The binder covers a surface made largely of β-strands on a DUF4352 domain-containing protein from Chryseobacterium. One target strand offers its backbone for pairing, and beside it lies a patch of isoleucine and valine side chains bordered by tyrosines and a few charged residues.

Target sequence: MKNLIFSLPFFLTLFFGTHVNAQKISDGQTIEINGMSVTFNILNKESVEAGGKPYDRYKVSATVKNASDKGYNIRLSSYPQIVSNIGLVELNCINATGAKLTSKKIELKMKAQMINVSYSAYDKSGKFTTNMIPITGSYYFDPGDTISDNAIFIVPQGEKPDVSVRNLR

Starting minibinder, 73 residues: MRARLLRVYDLTFPIKDPDGQEYIARVKVEVYEDNLSINAQGQREYTVEAEAEVDKGGEKRRIHIEVTILLRQ

Structure prediction before any mutation:
């Protein structure tokens, strides 16, 4: 007599795709999305007034960690360099029911690897000189890497920001 | 025992000849663990010497370059 319970964990793993594109998190929470660990924190709150109307001004932080064993690396082999598709996650400011509170958002992006290239050549006056060119060699996000950013969310008084996290990979 | 390959970069950058004409140099740079050095500010960096290819009026030439890569923060 074989027990069907052994197959249930396997079926649960087949549902990974149903939760990938956007997920809500609140202050101090961390989620995993597409091998990335995303954390949202409220750092402070202050009451402000604009146009005679009350608002709450939240300073927030967002952090993404590559929690997978695979790195991202976009090499730049063209001149002039064209950079696109370096986003990792996007955080949109929502209330507890999922309604957008502000159009302000946070996009966390891969880091640039800066590279200095030095070569010696004759200059226009005939002098032999060393030249140095700083270039961006790649954009990357290696296993264990962490990217953080801060933002200001200004929301109607009494609202508390949550975020909806969207995978950009 | 051979040093571990850390990174590969495909680099393309402009150079100028004495006449002020701009040419595009290209090079593949392989960075190994033993390319580590210390710069004048006491910072750790990788330094790789290579030869870049330049196409100057249909004539291919090679130039000696030094590539410096600051350690990631």
């Amino acid at each position: 007599m074989k027990n069907l319970i052994f197959s249930l964990p396997f079926f649960l793993t087949l549902f990974f795709g149903t939760h990938v594109n956007a997920q809500k998190i609140s202050d101090g929470q961390t989620i995993e999305i597409n091998g990335m660990s995303v954390t949202f924190n409220i750092l402070n709150k202050e009451s402000v007034e604009a146009g005679g109307k009350p608002y709450d001004r939240y300073k927030v932080s967002a952090t993404v960690k590559n929690a997978s064993d695979k790195g991202y690396n976009i090499r730049l082999s063209s001149y002039p360099q064209i950079v696109s598709n370096i986003g990792l996650v996007e955080l949109n400011c929502i209330n507890a029911t999922g309604a957008k509170l502000t159009s302000k958002k946070i996009e966390l992006k891969m880091k640039a690897q800066m590279i200095n290239v030095s070569y010696s050549a004759y200059d226009k006056s005939g002098k032999f000189t060393t030249n140095m060119i700083p270039i961006t060699g790649s954009y990357y996000f290696d296993p264990g890497d962490t990217i953080s950013d801060n933002a200001i969310f200004i929301v109607p008084q009494g609202e508390k920001p949550d975020v909806s996290v969207r995978n950009l990979r | 025992m051979r040093a571990r390959l850390l990174r590969v970069y495909d680099l393309t950058f402009p150079i100028k000849d004495p006449d002020g004409q701009e040419y595009i140099a290209r090079v593949k740079v392989e960075v190994y663990e033993d390319n580590l050095s210390i710069n004048a500010q006491g910072q750790r960096e990788y330094t790789v010497e290579a030869e870049a290819e330049v196409d100057k009026g249909g004539e291919k030439r090679r130039i000696h370059i030094e590539v410096t890569i600051l350690l990631r923060q």

All structures and outcomes here are computed predictions, untested by experiment.

The binder's fifth strand pairs with the target, Glu66 and Thr68 making backbone hydrogen bonds to target Ser118 and Asn116. Its first strand lays Tyr9, Leu11, Phe13 and Ile15 along target Ile115, Val117 and Tyr119, with Pro14 against target Tyr79. Each mutant is built on the best design so far, the reference, and all mutations are in the binder.

Relative to the starting reference, the combination of R7Y, T12I, F13Y and P14V is predicted to strongly disfavor complex formation. The mutant cannot be placed reliably on the target. The original residues supply a salt bridge to target Asp142, a hydrogen bond to the backbone of target Ser77, and packing against target Tyr79 and Val117, but no single mutation can be blamed.

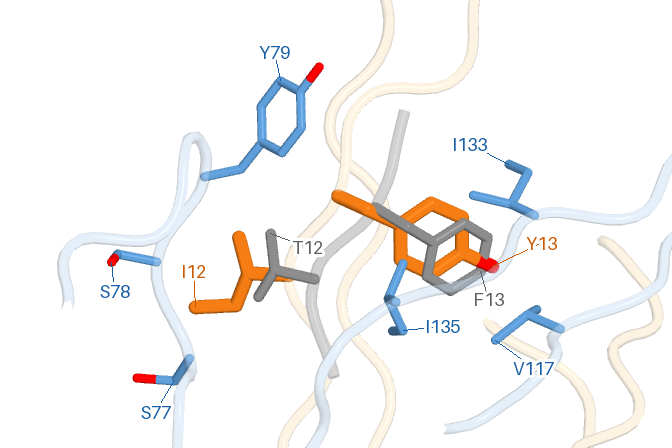
F13Y and T12I, laid onto the starting pose near target Ser77, Tyr79 and Val117, with old side chains gray, new ones orange and target residues blue. Throughout, dashed lines are the polar contacts of just the one model drawn; the discussion ignores those that don't recur across predictions.

Carrying T12A, the binder forms a stronger predicted interaction than the reference does. Thr12 hydrogen-bonds to the backbone of target Ser77 and rests against Ser78 and Tyr79 in the same loop, whereas alanine only grazes the latter two. A small side chain may let this loop settle more comfortably, outweighing the lost bond. T12A is carried forward.

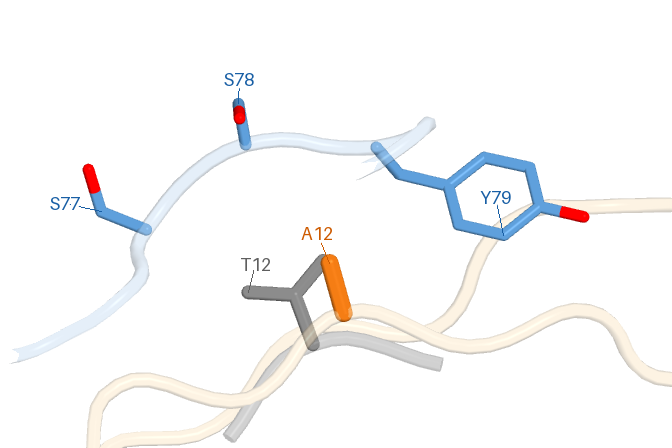
T12A beside target Ser77, Ser78 and Tyr79.

Together, the L11R, P14M, E66D and I69Y mutations severely compromise predicted affinity, leaving no trustworthy model of the complex. In the reference, binder Leu11 and Ile69 both lie against target Ile115. A charge or a bulky ring could be hard to accommodate on that nonpolar surface, though neither is tested alone.

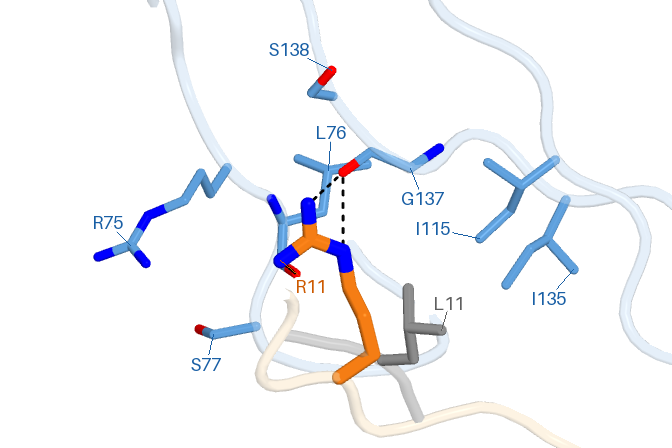
L11R with target Arg75, Ile115 and Ile135.

The mutant with F13V, H64N, E66T and L71E shows a gain in computed affinity. Valine keeps the phenylalanine's contact with target Val117, and Thr66 keeps the backbone pairing with target Ser118. Binder position 64 stays marginal and position 71 makes no lasting contact. Elsewhere, binder Glu22 gains a hydrogen bond to target Tyr79, while binder Val8 stops packing against target Arg75. Valine and threonine both suit β-strands, which may help, but the credit cannot be divided. All four enter the reference.

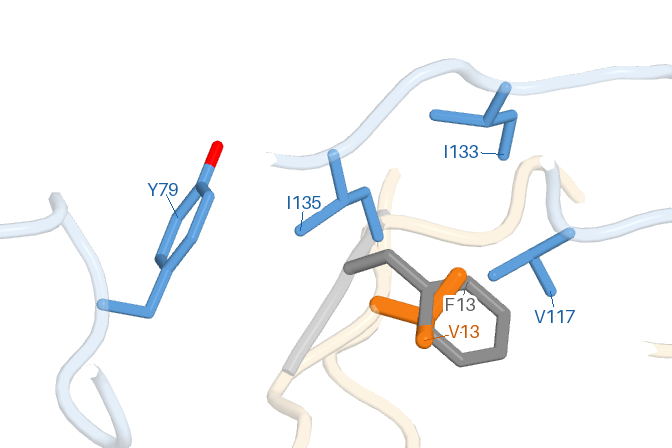
F13V among target Tyr79, Val117, Ile133 and Ile135.

The binder bearing D10S, L11P, I15L and N64D is predicted to perform like the reference, which is therefore kept. Ser10 gives up the salt bridge to target Arg75, and binder Val8 returns to that arginine. Pro11 and Leu15 still cover target Ile115 and Tyr119, respectively. Proline usually sits poorly in a strand, so the retained nonpolar contact may be what counts here.

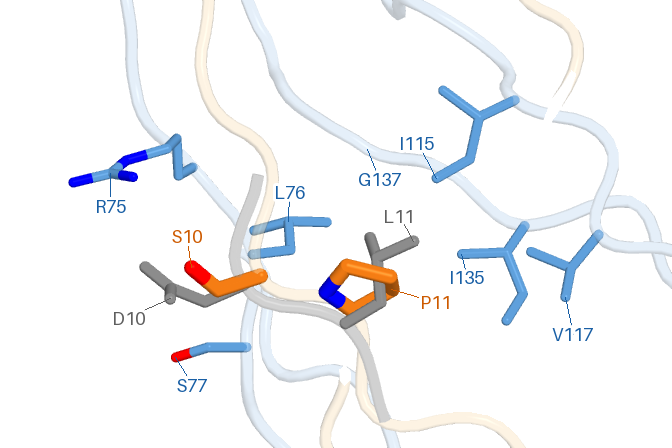
L11P and D10S near target Arg75, Ser77 and Ile115.

Relative to the reference, V67I seems to disfavor complex formation in the model. Val67 only brushes target Ile115, Asn116 and Val117, while isoleucine packs properly against Ile115. More contact is no benefit here, perhaps because position 67 lies between two binder residues that pair with the target backbone, where extra bulk could strain the fit.

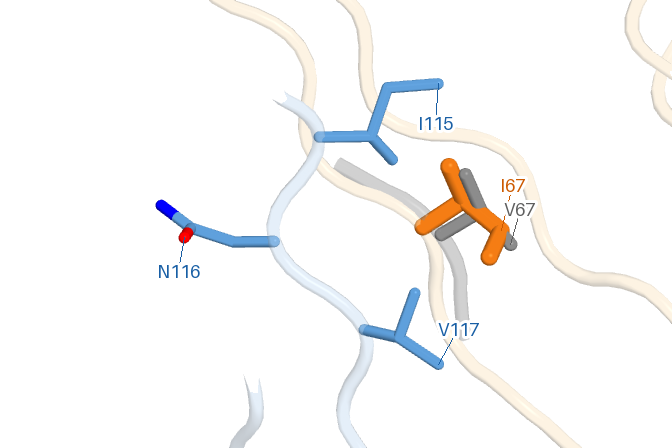
V67I opposite target Ile115, Asn116 and Val117.

With P14L, the modelled interaction is weaker than that of the reference. The proline ring touches both Tyr79 and Ile133 of the target, and leucine keeps only Tyr79. Binder Val13 picks up Ile133, but binder Glu22 loses its hydrogen bond to target Tyr79 and binder Ile63 comes away from target Tyr119. This suggests that the compact, rigid proline helps seat the surrounding interface.

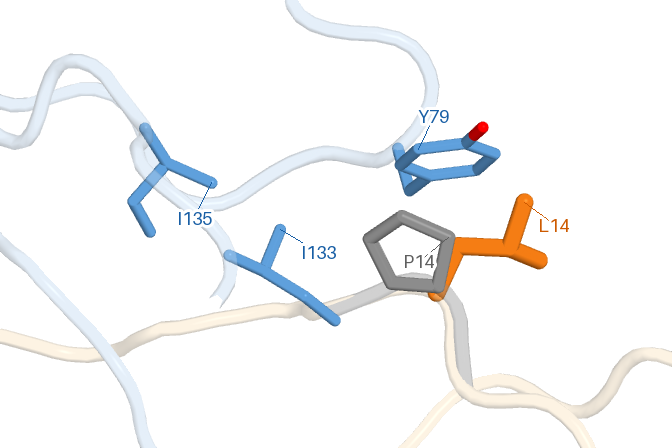
P14L with target Tyr79, Ile133 and Ile135.

The R7M mutation leaves predicted affinity about where it was and is not adopted. In this reference Arg7 hardly reaches target Asp142, so there is little to lose. Methionine finds target Asn73 instead, while the salt bridge between binder Asp10 and target Arg75 disappears at no evident net cost.

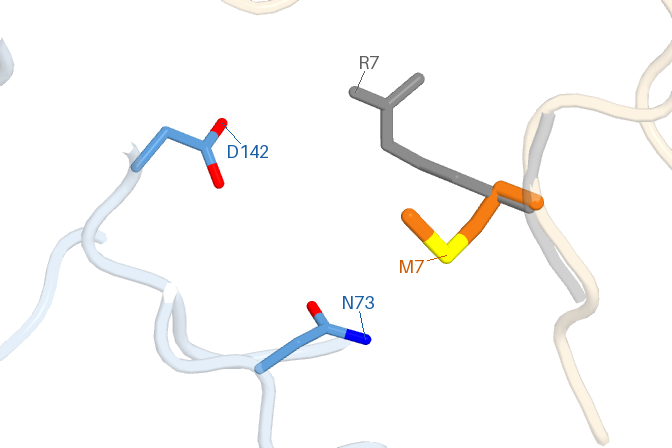
R7M near target Asn73 and Asp142.

The mutant combining R7M, V13A, P14L and I15V shows a large loss in computed affinity. Ala13 no longer reaches target Val117, and Leu14 only skims target Tyr79 and Ile133. Binder Tyr9, Asp10 and Glu22 also lose their respective contacts with target Gln113, Arg75 and Tyr79. New packing by binder Met7, Ala12 and Val15 does not compensate. P14L is unfavorable alone, and thinning the hydrophobic contact next door plausibly adds to the damage.

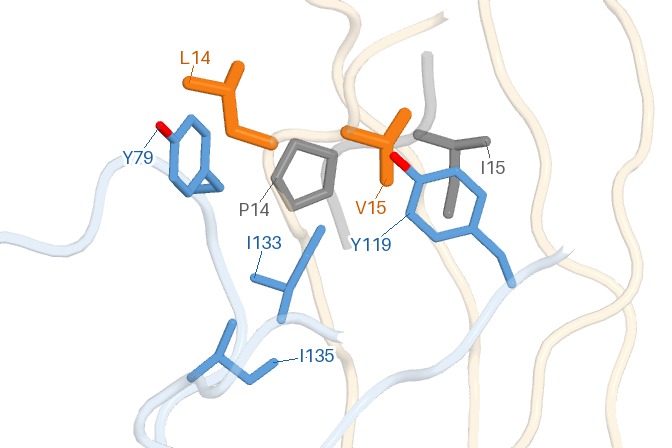
P14L and I15V with target Tyr79, Tyr119, Ile133 and Ile135.

The binder bearing V67A outperforms the reference in the prediction and replaces it. Alanine makes only glancing contact with target Ile115 and Asn116, and binder Asp10 loses its salt bridge, so no added contact explains the gain. The order at position 67 is consistent, however: alanine, then valine, then isoleucine. I infer that less bulk lets the paired strands fit together more easily.

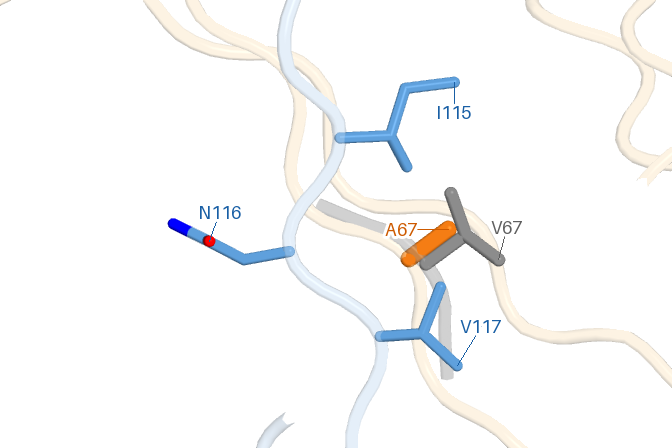
V67A opposite target Ile115, Asn116 and Val117.

Relative to this new reference, V8E is predicted to leave complex formation unaffected, so valine stays. Binder residue 8 now hydrogen-bonds to target Arg75 through its backbone, which either amino acid can do. The glutamate forms no salt bridge despite the nearby positive charge.

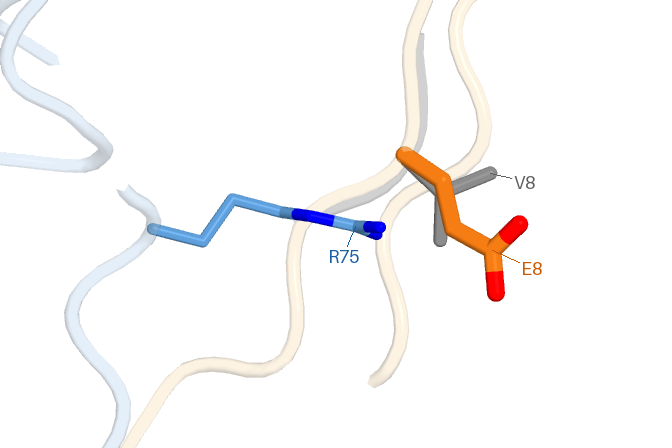
V8E beside target Arg75.

Carrying P18A, the binder forms a modelled interaction that matches the reference. This loop residue makes a main-chain hydrogen bond with the backbone of target Lys124, and alanine preserves it. The ring appears dispensable, but with nothing gained the reference stands.

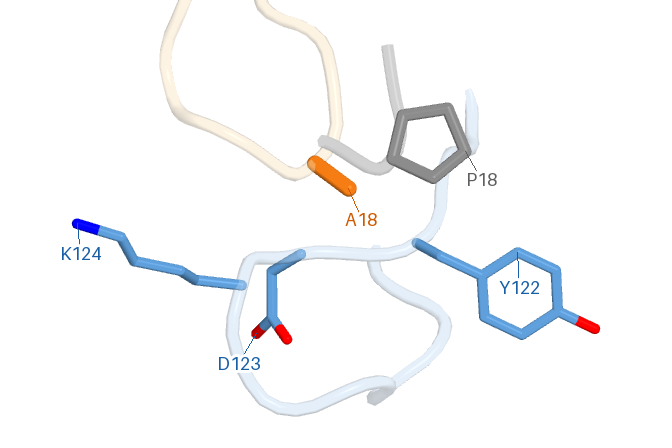
P18A near target Tyr122, Asp123 and Lys124.

The K28R mutation spares predicted affinity and is not carried forward. Neither lysine nor arginine engages the target steadily from this spot on the binder's second strand. The salt bridge from binder Asp10 to target Arg75 reappears without benefit, another sign that it contributes little.

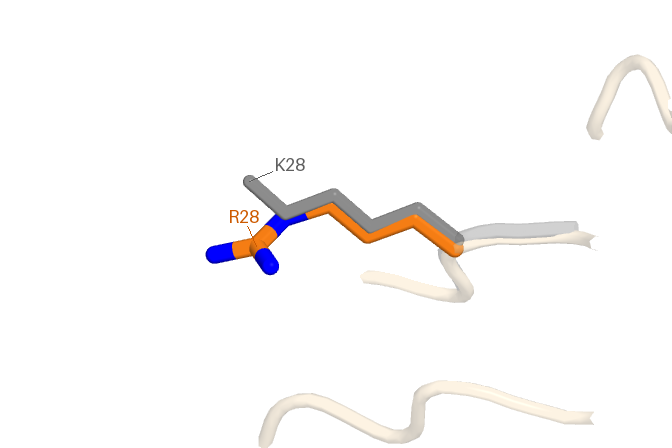
K28R, with no target residue close enough to be drawn.

The P18W mutant shows essentially no change in computed affinity, and proline is retained. Tryptophan loses the backbone hydrogen bond to target Lys124 and makes only light contact with target Tyr122, Asp123 and Lys124. Tolerance of both alanine and tryptophan suggests that this loop position bears little load.

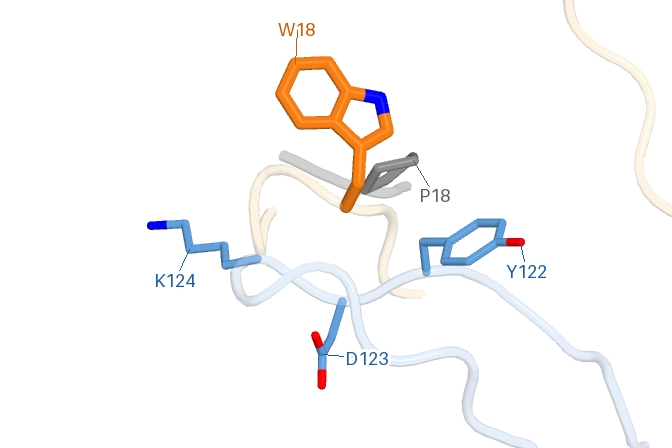
P18W near target Tyr122, Asp123 and Lys124.

The binder bearing R7A, V8A, L11I and T66S is predicted to underperform the reference. Ala7 loses a faint contact with target Asp142, while Ala8 and Ser66 keep their backbone hydrogen bonds. Ile11 reaches target Ile135 as well as Ile115, but binder Val13 lets go of Ile135, and binder Pro18 gains target Tyr122. These exchanges do not clearly explain the loss. Replacing strand-favoring valine and threonine may play a part.

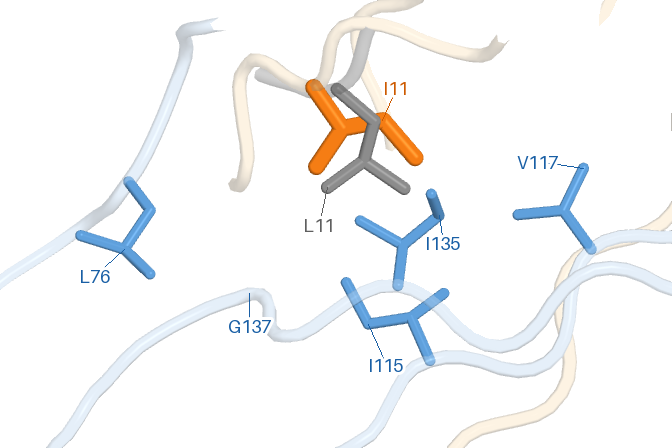
L11I among target Leu76, Ile115, Val117 and Ile135.

Relative to the reference, I15V seems to leave modelled complex formation unchanged, and it is not kept. The shorter side chain still lies against target Tyr119, although binder Val13 loses touch with target Ile135. The tyrosine apparently accepts more than one aliphatic partner.

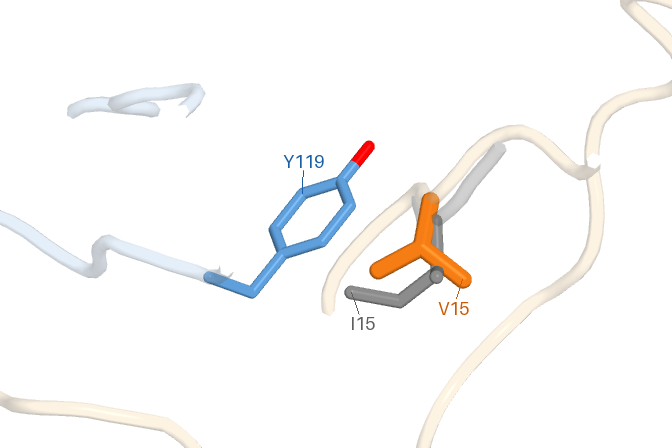
I15V beside target Tyr119.

The best design overall carries T12A, F13V, H64N, E66T, V67A and L71E. It is predicted to bind far better than the starting design, with a confidently modelled interface.

Final sequence: MRARLLRVYDLAVPIKDPDGQEYIARVKVEVYEDNLSINAQGQREYTVEAEAEVDKGGEKRRINITATILERQ

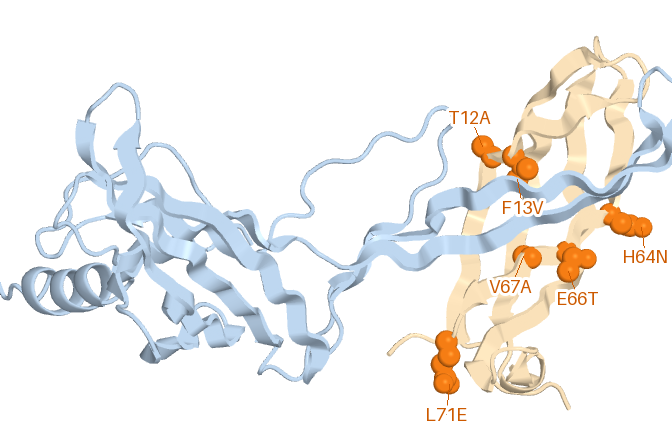
The whole final complex, with the target pale blue, the binder pale orange and side chains that differ from the start as orange spheres.

For this target, the predictions favor backbone pairing alongside a row of closely fitting hydrophobic side chains. Binder positions 66 and 68 pair with target Ser118 and Asn116, supported by binder Ile63, Ile65 and Ile69 against target Tyr119, Val117 and Ile115. On the binder's first strand, they favor a nonpolar residue at 11 over target Ile115, valine at 13 against target Val117 and Ile135, proline at 14 against target Tyr79 and Ile133, and an aliphatic residue at 15 on target Tyr119. The evidence for 11 and 13 comes only from combined mutations. Binder Tyr9 and Arg72 engage the region around target Gln113 in both the starting and final designs, but are never varied.

Alanine is favored at binder positions 12 and 67, whereas 7, 8, 18 and 28 tolerate the single changes tried, and the salt bridge to target Arg75 looks optional. The predictions argue against adding bulk at 67 or replacing Pro14 and, less certainly, against a charge at 11 or a side chain at 13 too short to reach target Val117.